Designing a minibinder for UPF0102 protein C0603_09020

The target is the bacterial UPF0102 protein C0603_09020: MSLLFGNKGEKKATDFLKKKGYKLLDKNYRCKYGEIDIIMEIGDILVFIEVKARSSEKYGLGYESVTTSKQEKLLKTAQTYMSENGERAARFDVVSIDGDKITHIENAF

The starting minibinder is: ELEELEELAREVLRRFAEKTGFPVDLESLPGPKDARRDDDEVILSYPDADIYVWVIGDRVSVAYRDKRTGRIRLYSMPLSALRQ

Modelled complex:
């Protein structure tokens, strides 16, 4: 097993999503507003991904597991990333990792 | 000013819905809204949704947050594209 410059959870999430057809664009993107764990795309949609270690509670109550203040910082960070030409649509997903169990929540928040 | 930003946000979201097929029913946003500003972002709060409007340079970004599901949809485009 090869670990390439990131925590083990983010590599597991990346590998899992690549098998579902997602294309990796960036990892640990950082700007003055915050940080986004993983940025991928599927079709024409940008997907901003937060990786969380365990918690079915957060899994079942998406907006409650990400505070309004954190959501606002993530939106500003995502907008900074999307400062490219053209029209772009994006969404936020969560990948929850609980031991060997990986759960992908599309449109988590 | 604030009304202009709301109109801009609604147009961006309408374009998003047309291009992606994602349903955003702007005419059914019920009830009064509250508005606040956070840095360069205006936040329009409805009982069941929040709309975030962010204009930087020649680009506009709009996010729609559905409070019932917690889902967020983000669309960003050049301001010039709204003239098409």
């Amino acid at each position: 097993m090869s670990l390439l410059f990131g925590n083990k959870g983010e590599k597991k999430a990346t590998d899992f999503l690549k098998k579902k057809g997602y294309k990796l664009l960036d990892k640990n993107y950082r700007c003055k507003y915050g940080e986004i764990d993983i940025i991928m795309e599927i079709g024409d949609i940008l997907v901003f991904i937060e990786v969380k270690a365990r918690s079915s509670e957060k899994y079942g109550l998406g907006y409650e597991s990400v505070t309004t203040s954190k959501q606002e910082k993530l939106l500003k960070t995502a907008q900074t990333y999307m400062s490219e030409n053209g029209e772009r649509a994006a969404r936020f997903d969560v990948v929850s990792i609980d031991g060997d169990k990986i759960t992908h929540i599309e449109n988590a928040f | 000013e604030l009304e202009e930003l709301e109109e801009l946000a609604r147009e961006v979201l309408r374009r998003f819905a047309e291009k992606t097929g994602f349903p955003v029913d702007l005419e059914s946003l019920p009830g009064p809204k509250d508005a606040r500003r956070d840095d360069d972002e205006v936040i329009l709060s409805y009982p069941d949704a929040d709309i975030y409007v962010w204009v930087i340079g020649d680009r506009v970004s709009v996010a729609y947050r559905d409070k019932r599901t917690g889902r967020i949809r983000l669309y960003s485009m050049p301001l010039s594209a709204l003239r098409q």

Every structure here is a prediction, and every statement about binding is inferred from those structures rather than measured.

What happens when the starting binder takes the replacements E41V and S61V? Computed binding goes up, and this mutant becomes the working design. On binder strand 4, S61 hydrogen-bonds to target Q79; valine gives up that bond but lies against Q79, M82 and S83 of the target helix. On strand 2, position 41 only grazes the target before and after. Broader nonpolar contact at 61 plausibly outweighs losses elsewhere, including binder R36's salt bridge to target E72, although neither replacement is tested alone.

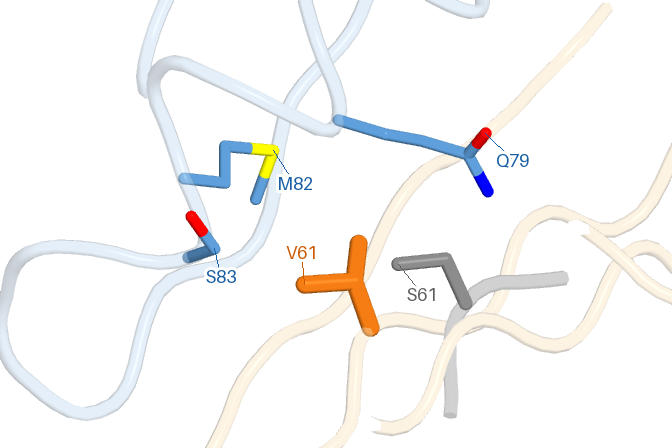
S61V is shown beside target Q79, M82 and S83, with the old side chain gray, the new one orange and target residues blue. In every panel, a dashed line is a polar contact in that particular model; the description keeps to bonds found in a majority of the models.

How does the working design respond to I72K and S76N, both on strand 5? Predicted affinity falls sharply, and the mutant cannot be placed reliably on the target. Binder I72 rests against target F92 and F109, binder S76 meets target M82, and both make backbone hydrogen bonds across the interface. A charge beside aromatic rings or extra bulk at 76 could disturb that pairing.

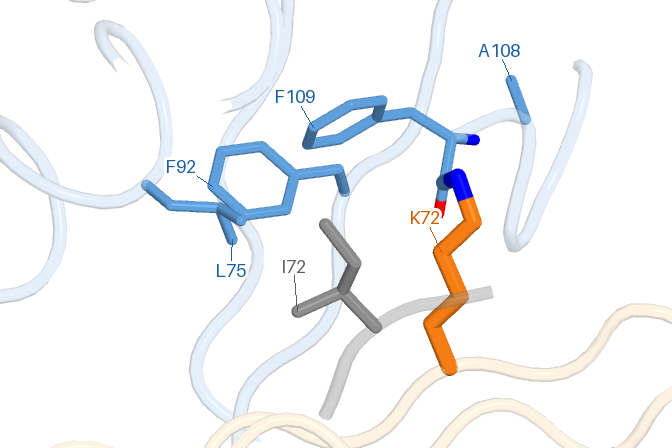
I72K is shown with target L75, F92 and F109.

What about L74W and M77L, on the same strand? This mutant is predicted to bind much more weakly, with no dependable binding position. Binder L74 nestles among target L75, A78, Q79, M82, A90 and F92, while binder M77 touches only target E87. Tryptophan is probably too large for the pocket around 74, though M77L may contribute.

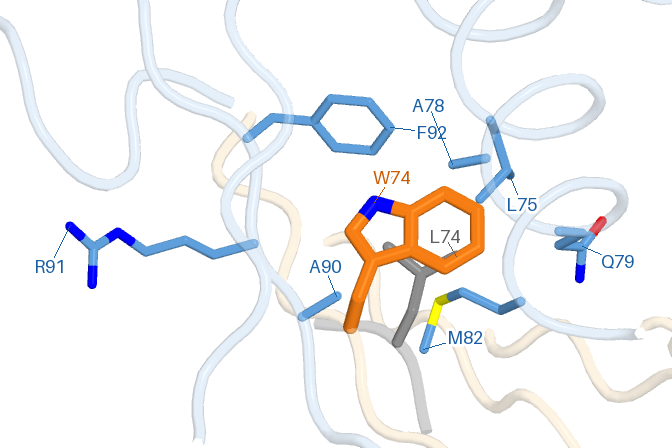
L74W is overlaid on the earlier pose, among target L75, M82, A90 and F92.

Suppose the binder takes L74V together with the loop replacement D40M? Computed binding goes far down, leaving the complex uncertain. Binder D40 only brushes target K32 and Y33, so shortening the well-surrounded L74 is the more obvious suspect, but this pair cannot separate the effects.

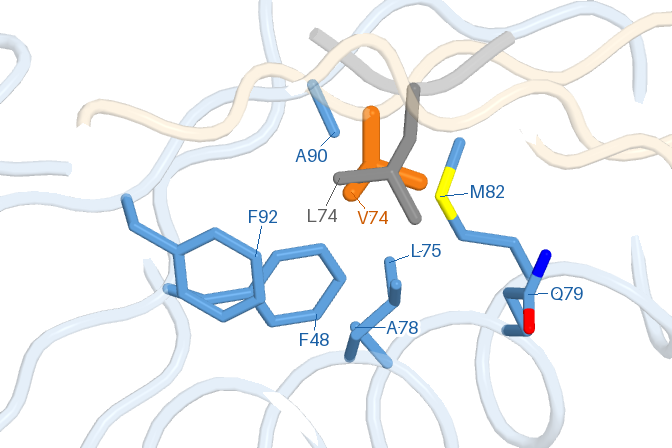
L74V is overlaid on the earlier pose, near target F48, M82 and F92.

And if L74V comes with A81P, in binder helix 2? Predicted affinity falls, though less steeply. V74 keeps the backbone hydrogen bond to target A90 and still touches M82 and F92, but no longer reaches L75, A78 or Q79. Proline loses alanine's faint contact with target E87. Valine seems to underfill the pocket, and the milder result suggests that D40M added to the previous loss.

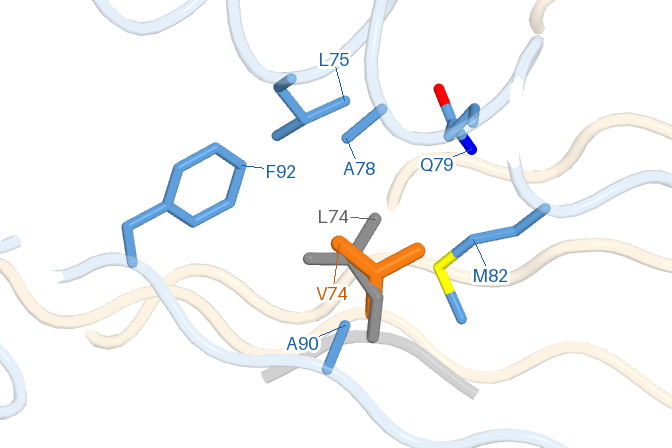
L74V is shown with target L75, A78, Q79, M82, A90 and F92.

What do Y52F on strand 3 and R59K on strand 4 do? Computed binding stays about level, and neither is carried forward. Either ring at binder 52 leans on target L75. Binder R59 hydrogen-bonds to the target backbone at S83, N85 and G86, whereas lysine keeps only the S83 bond. New contacts from binder Y75 to target E87 and R88 may compensate.

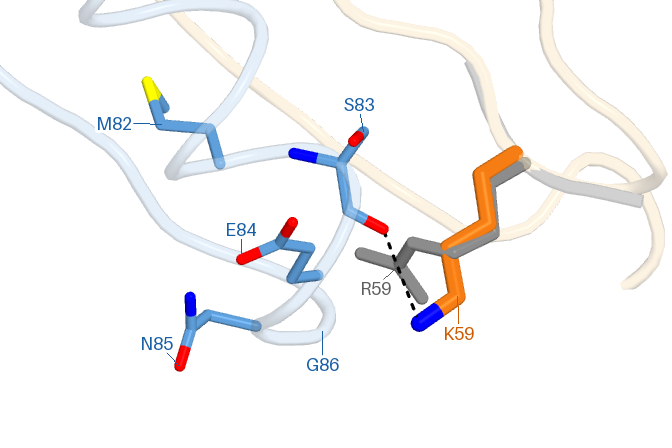
R59K is shown beside target S83, N85 and G86.

How does L74V fare alongside S76K? Predicted affinity falls a long way, and no trustworthy complex emerges. Binder S76 lies against target M82 and pairs its backbone with target R88. A long lysine may not fit where the chains run so close, compounding the likely cost of valine at 74.

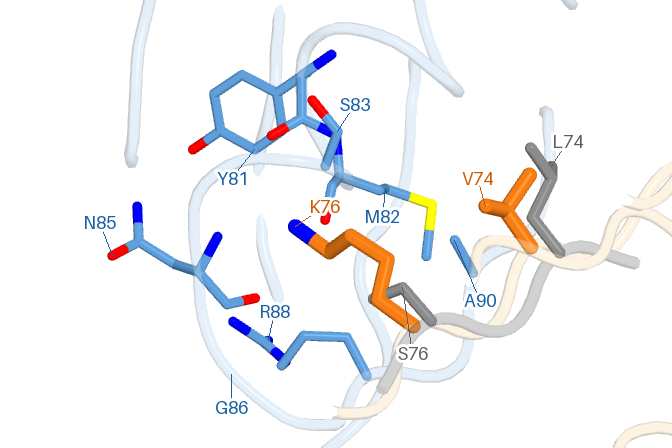
L74V and S76K are overlaid on the earlier pose, near target M82, R88 and A90.

What follows from D40H in the loop and A63E on strand 4? Much weaker binding is predicted, with the mutant's placement unresolved. Binder D40 sits at the fringe of target K32 and Y33, and binder A63 just reaches target L75 and Q79. These light contacts explain little, although glutamate would bring bulk and charge next to a target leucine.

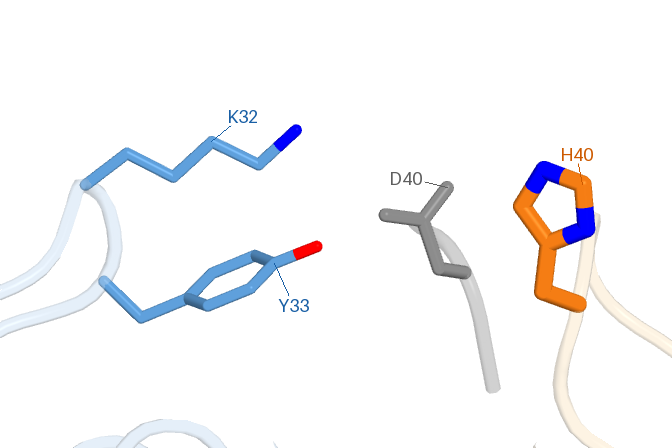
D40H is overlaid on the earlier pose, beside target K32 and Y33.

What if aromatic residues become leucines, through F16L and W54L? Computed binding goes down steeply, and the binder finds no clear seat. F16, in binder helix 1, covers target R88 and A89; W54, on strand 3, meets target Y33 and Q79. Losing either ring could loosen the interface or the binder's own core, and this mutant does not tell us which matters.

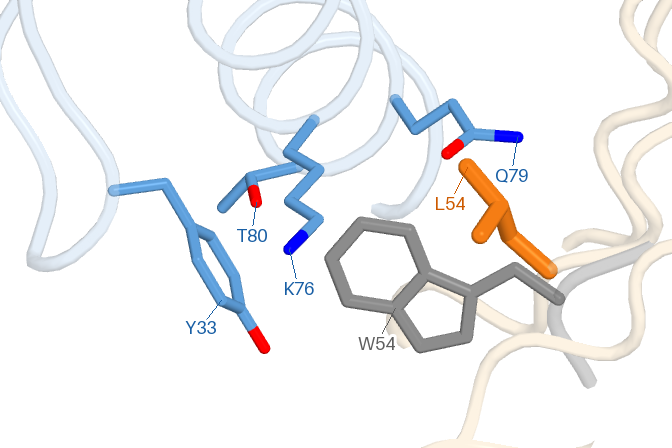
W54L is overlaid on the earlier pose, near target Y33 and Q79.

Where do A63N and S76G take the binder? Predicted affinity falls heavily, with no reliable structure of the complex. Asparagine puts a larger, polar group near target L75, while glycine removes the serine side chain beside target M82. Either could be responsible on this evidence.

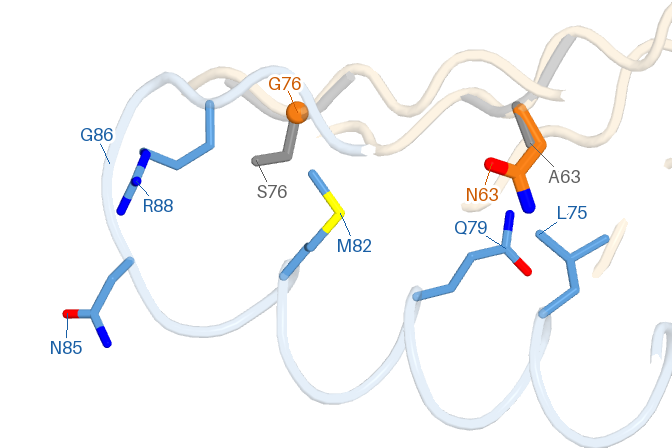
S76G and A63N are overlaid on the earlier pose, with target L75, Q79, M82 and R88.

What comes of D39R in the loop and I56K on strand 3? The mutant is predicted to bind more tightly and becomes the working design. Binder D39 forms a salt bridge with target K76; arginine instead lies along target K32 and hydrogen-bonds to its backbone, keeping contact with Y33. Nearby, binder D38 gains a backbone hydrogen bond with target Y33, and binder R36 regains its salt bridge to target E72, despite nearing the like charge of K76. K56 makes no lasting contact where isoleucine skimmed target S83, so the loop is the likelier, though unproven, source of the gain.

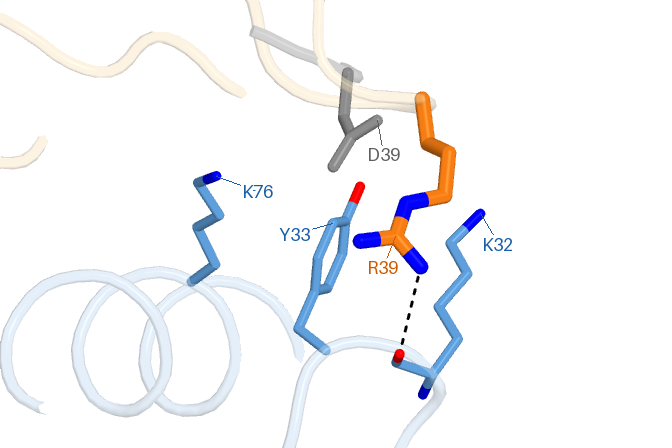
D39R is shown with target K32, Y33 and K76.

How do D40N and the strand 5 replacement Y75D affect this new working design? Computed binding goes down drastically, and the docking becomes uncertain. Binder D40 now has a salt bridge to target K32, which neutral asparagine cannot keep. Binder Y75 spreads over target E87, R88 and A89 and hydrogen-bonds to E87. Aspartate would shrink that contact and could repel the glutamate, so both replacements are suspect.

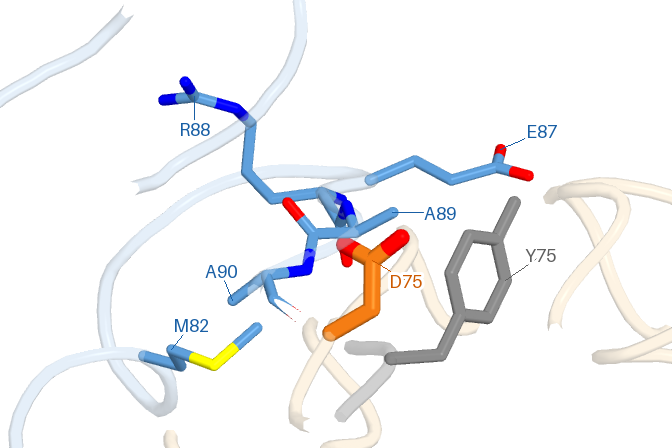
Y75D is overlaid on the earlier pose, by target E87, R88 and A89.

What about I43V on strand 2 with R71E on strand 5? The pair is predicted to bind far more weakly, without a settled orientation. Binder I43 has only glancing contact with target E72 and K76, as does binder R71 with target N107 and F109. The contacts do not account for so large a change.

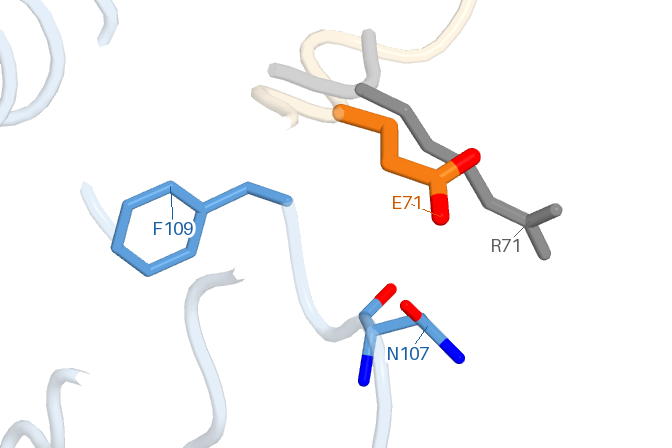
R71E is overlaid on the earlier pose, beside target N107 and F109.

What happens with the neighbouring replacements R71A and I72A? Predicted affinity falls markedly, and the complex is poorly defined. Alanine at 72 would give up much of isoleucine's contact with target L75, F92 and F109. Yet binder R71 is lost again too, so the missing hydrophobic contact need not be the cause.

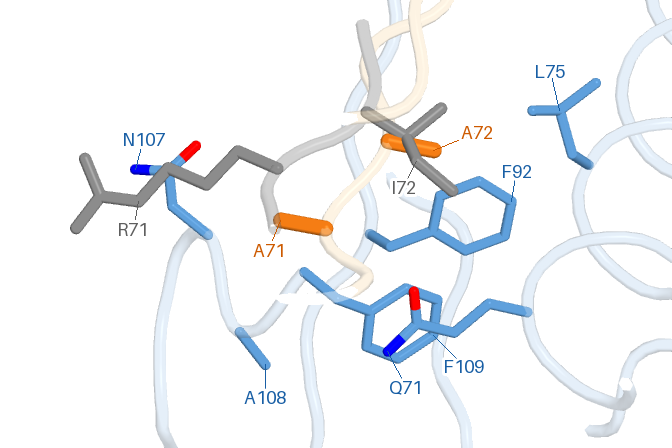
I72A and R71A are overlaid on the earlier pose, near target L75, F92, N107 and F109.

How does R36V, on strand 1, combine with S76N? Computed binding goes far down, with no credible placement. Valine cannot keep binder R36's salt bridge to target E72, and asparagine may crowd the backbone pairing with target R88. Every mutant with a larger residue at binder 76 has fared badly, though always with a second replacement.

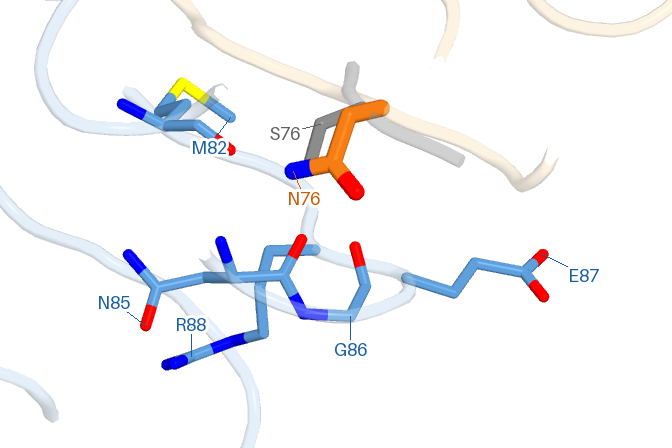
S76N is overlaid on the earlier pose, near target M82 and R88.

And V41I together with R71E? Much weaker binding is predicted, and the arrangement of the chains is again doubtful. Binder V41 touches target Y33, and isoleucine adds only a methyl group. The recurring charge reversal at binder 71 looks the likelier cause, perhaps through an effect within the binder, since its target contacts are slight.

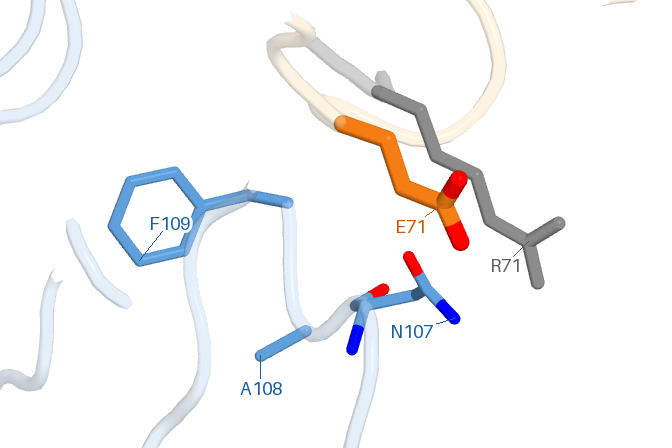
R71E is overlaid on the earlier pose, with target N107, A108 and F109.

What is the effect of D38N on strand 1 with V41Y? Predicted affinity falls. Binder D38 has a salt bridge to target K76 and a backbone hydrogen bond with target Y33, whereas N38 holds no stable contact. Y41 hydrogen-bonds to target K76 but gives up valine's contact with Y33. Binder R39 also loses its bond to target K32, and binder K19 its salt bridge to target E87. The tyrosine apparently cannot repay these losses.

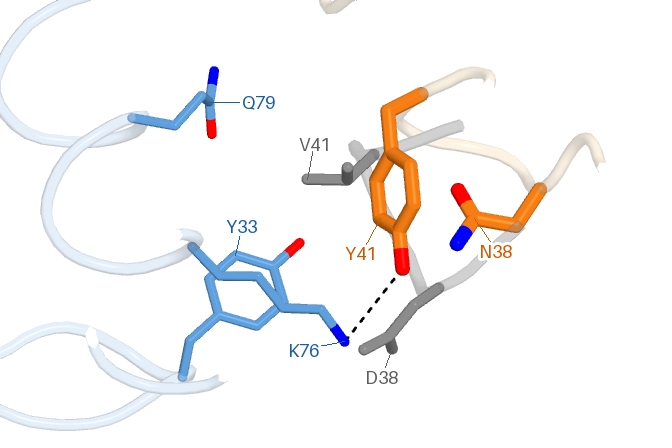
V41Y and D38N are shown with target Y33, K76 and Q79.

What happens when W54L and S76G are put together? Computed binding goes up, making this mutant the working design. L54 keeps tryptophan's contact with target Q79 and leaves S83, which binder K56 now reaches. G76 loses serine's contact with target M82 but preserves the backbone pairing with R88, suggesting that this position needs no side chain. The earlier losses with these replacements now point toward their partners, F16L and A63N, although the working design has changed since then.

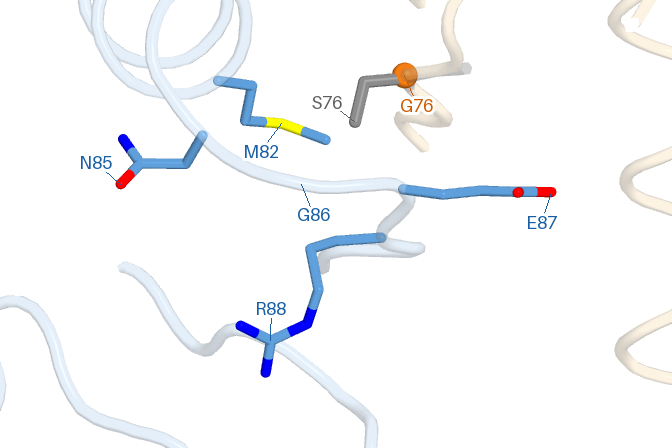
S76G is shown with target M82, G86, E87 and R88.

How does the binder fare with Y52F and I72S? Predicted affinity is essentially unchanged, so the working design stays. F52 loses the hydrogen bond to target E72 but still lies against E72, L75 and K76. S72 gives up nonpolar contact with target F92 and F109, yet still touches L75 and pairs with the F109 backbone. That pairing may matter more than the side chain, and a new hydrogen bond from binder R65 to target Q71 may help.

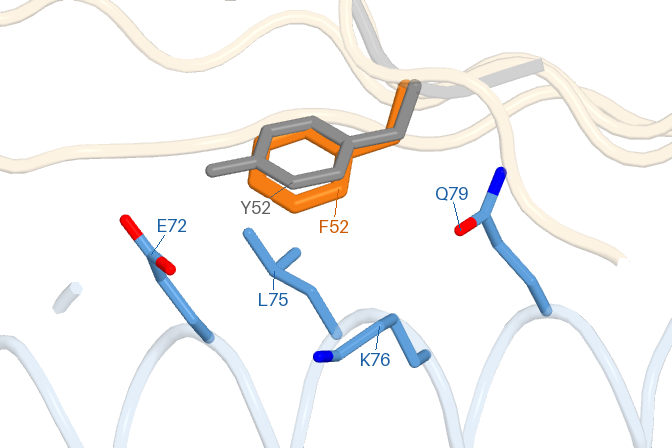
Y52F is shown with target E72, L75, K76 and Q79.

The best design overall carries D39R, E41V, W54L, I56K, S61V and S76G, and is predicted to bind far more tightly than the start, with a confidently modelled interface: ELEELEELAREVLRRFAEKTGFPVDLESLPGPKDARRDRDVVILSYPDADIYVLVKGDRVVVAYRDKRTGRIRLYGMPLSALRQ

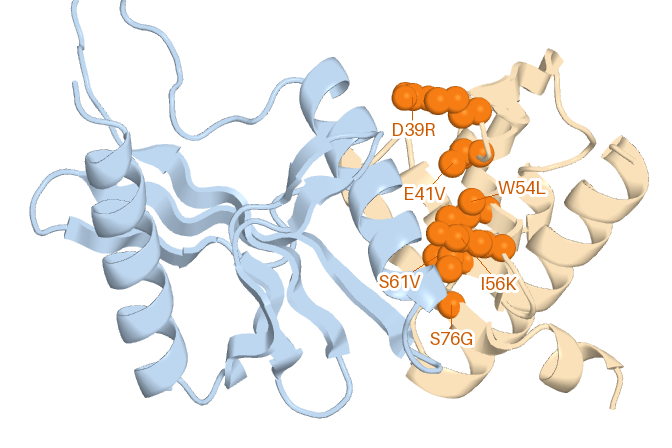
The final complex is shown with the target pale blue, the binder pale orange and side chains that differ from the start as orange spheres.

Against this target, the predictions favor a binder strand whose positions 72, 74 and 76 pair with the backbone of target F109, A90 and R88. They prefer leucine at 74 to valine or tryptophan for the pocket around target M82 and F92, and glycine or serine at 76, while 72 accepts isoleucine or serine. Along the target helix, they favor an aromatic ring at binder 52, leucine at 54, valine at 61 and a small alanine at 63, with binder K56 forming a salt bridge to target E84. Binder R36, D38 and D40 complement the charges of target E72, K76 and K32, while binder R39 and V41 rest on target Y33.

Because the replacements come in pairs, the cautions are inferences. The predictions favor keeping binder F16, R71 and Y75, and avoiding larger polar residues at 63 or 76, an acid facing target E87, and the loss of the aspartates at binder 38 and 40.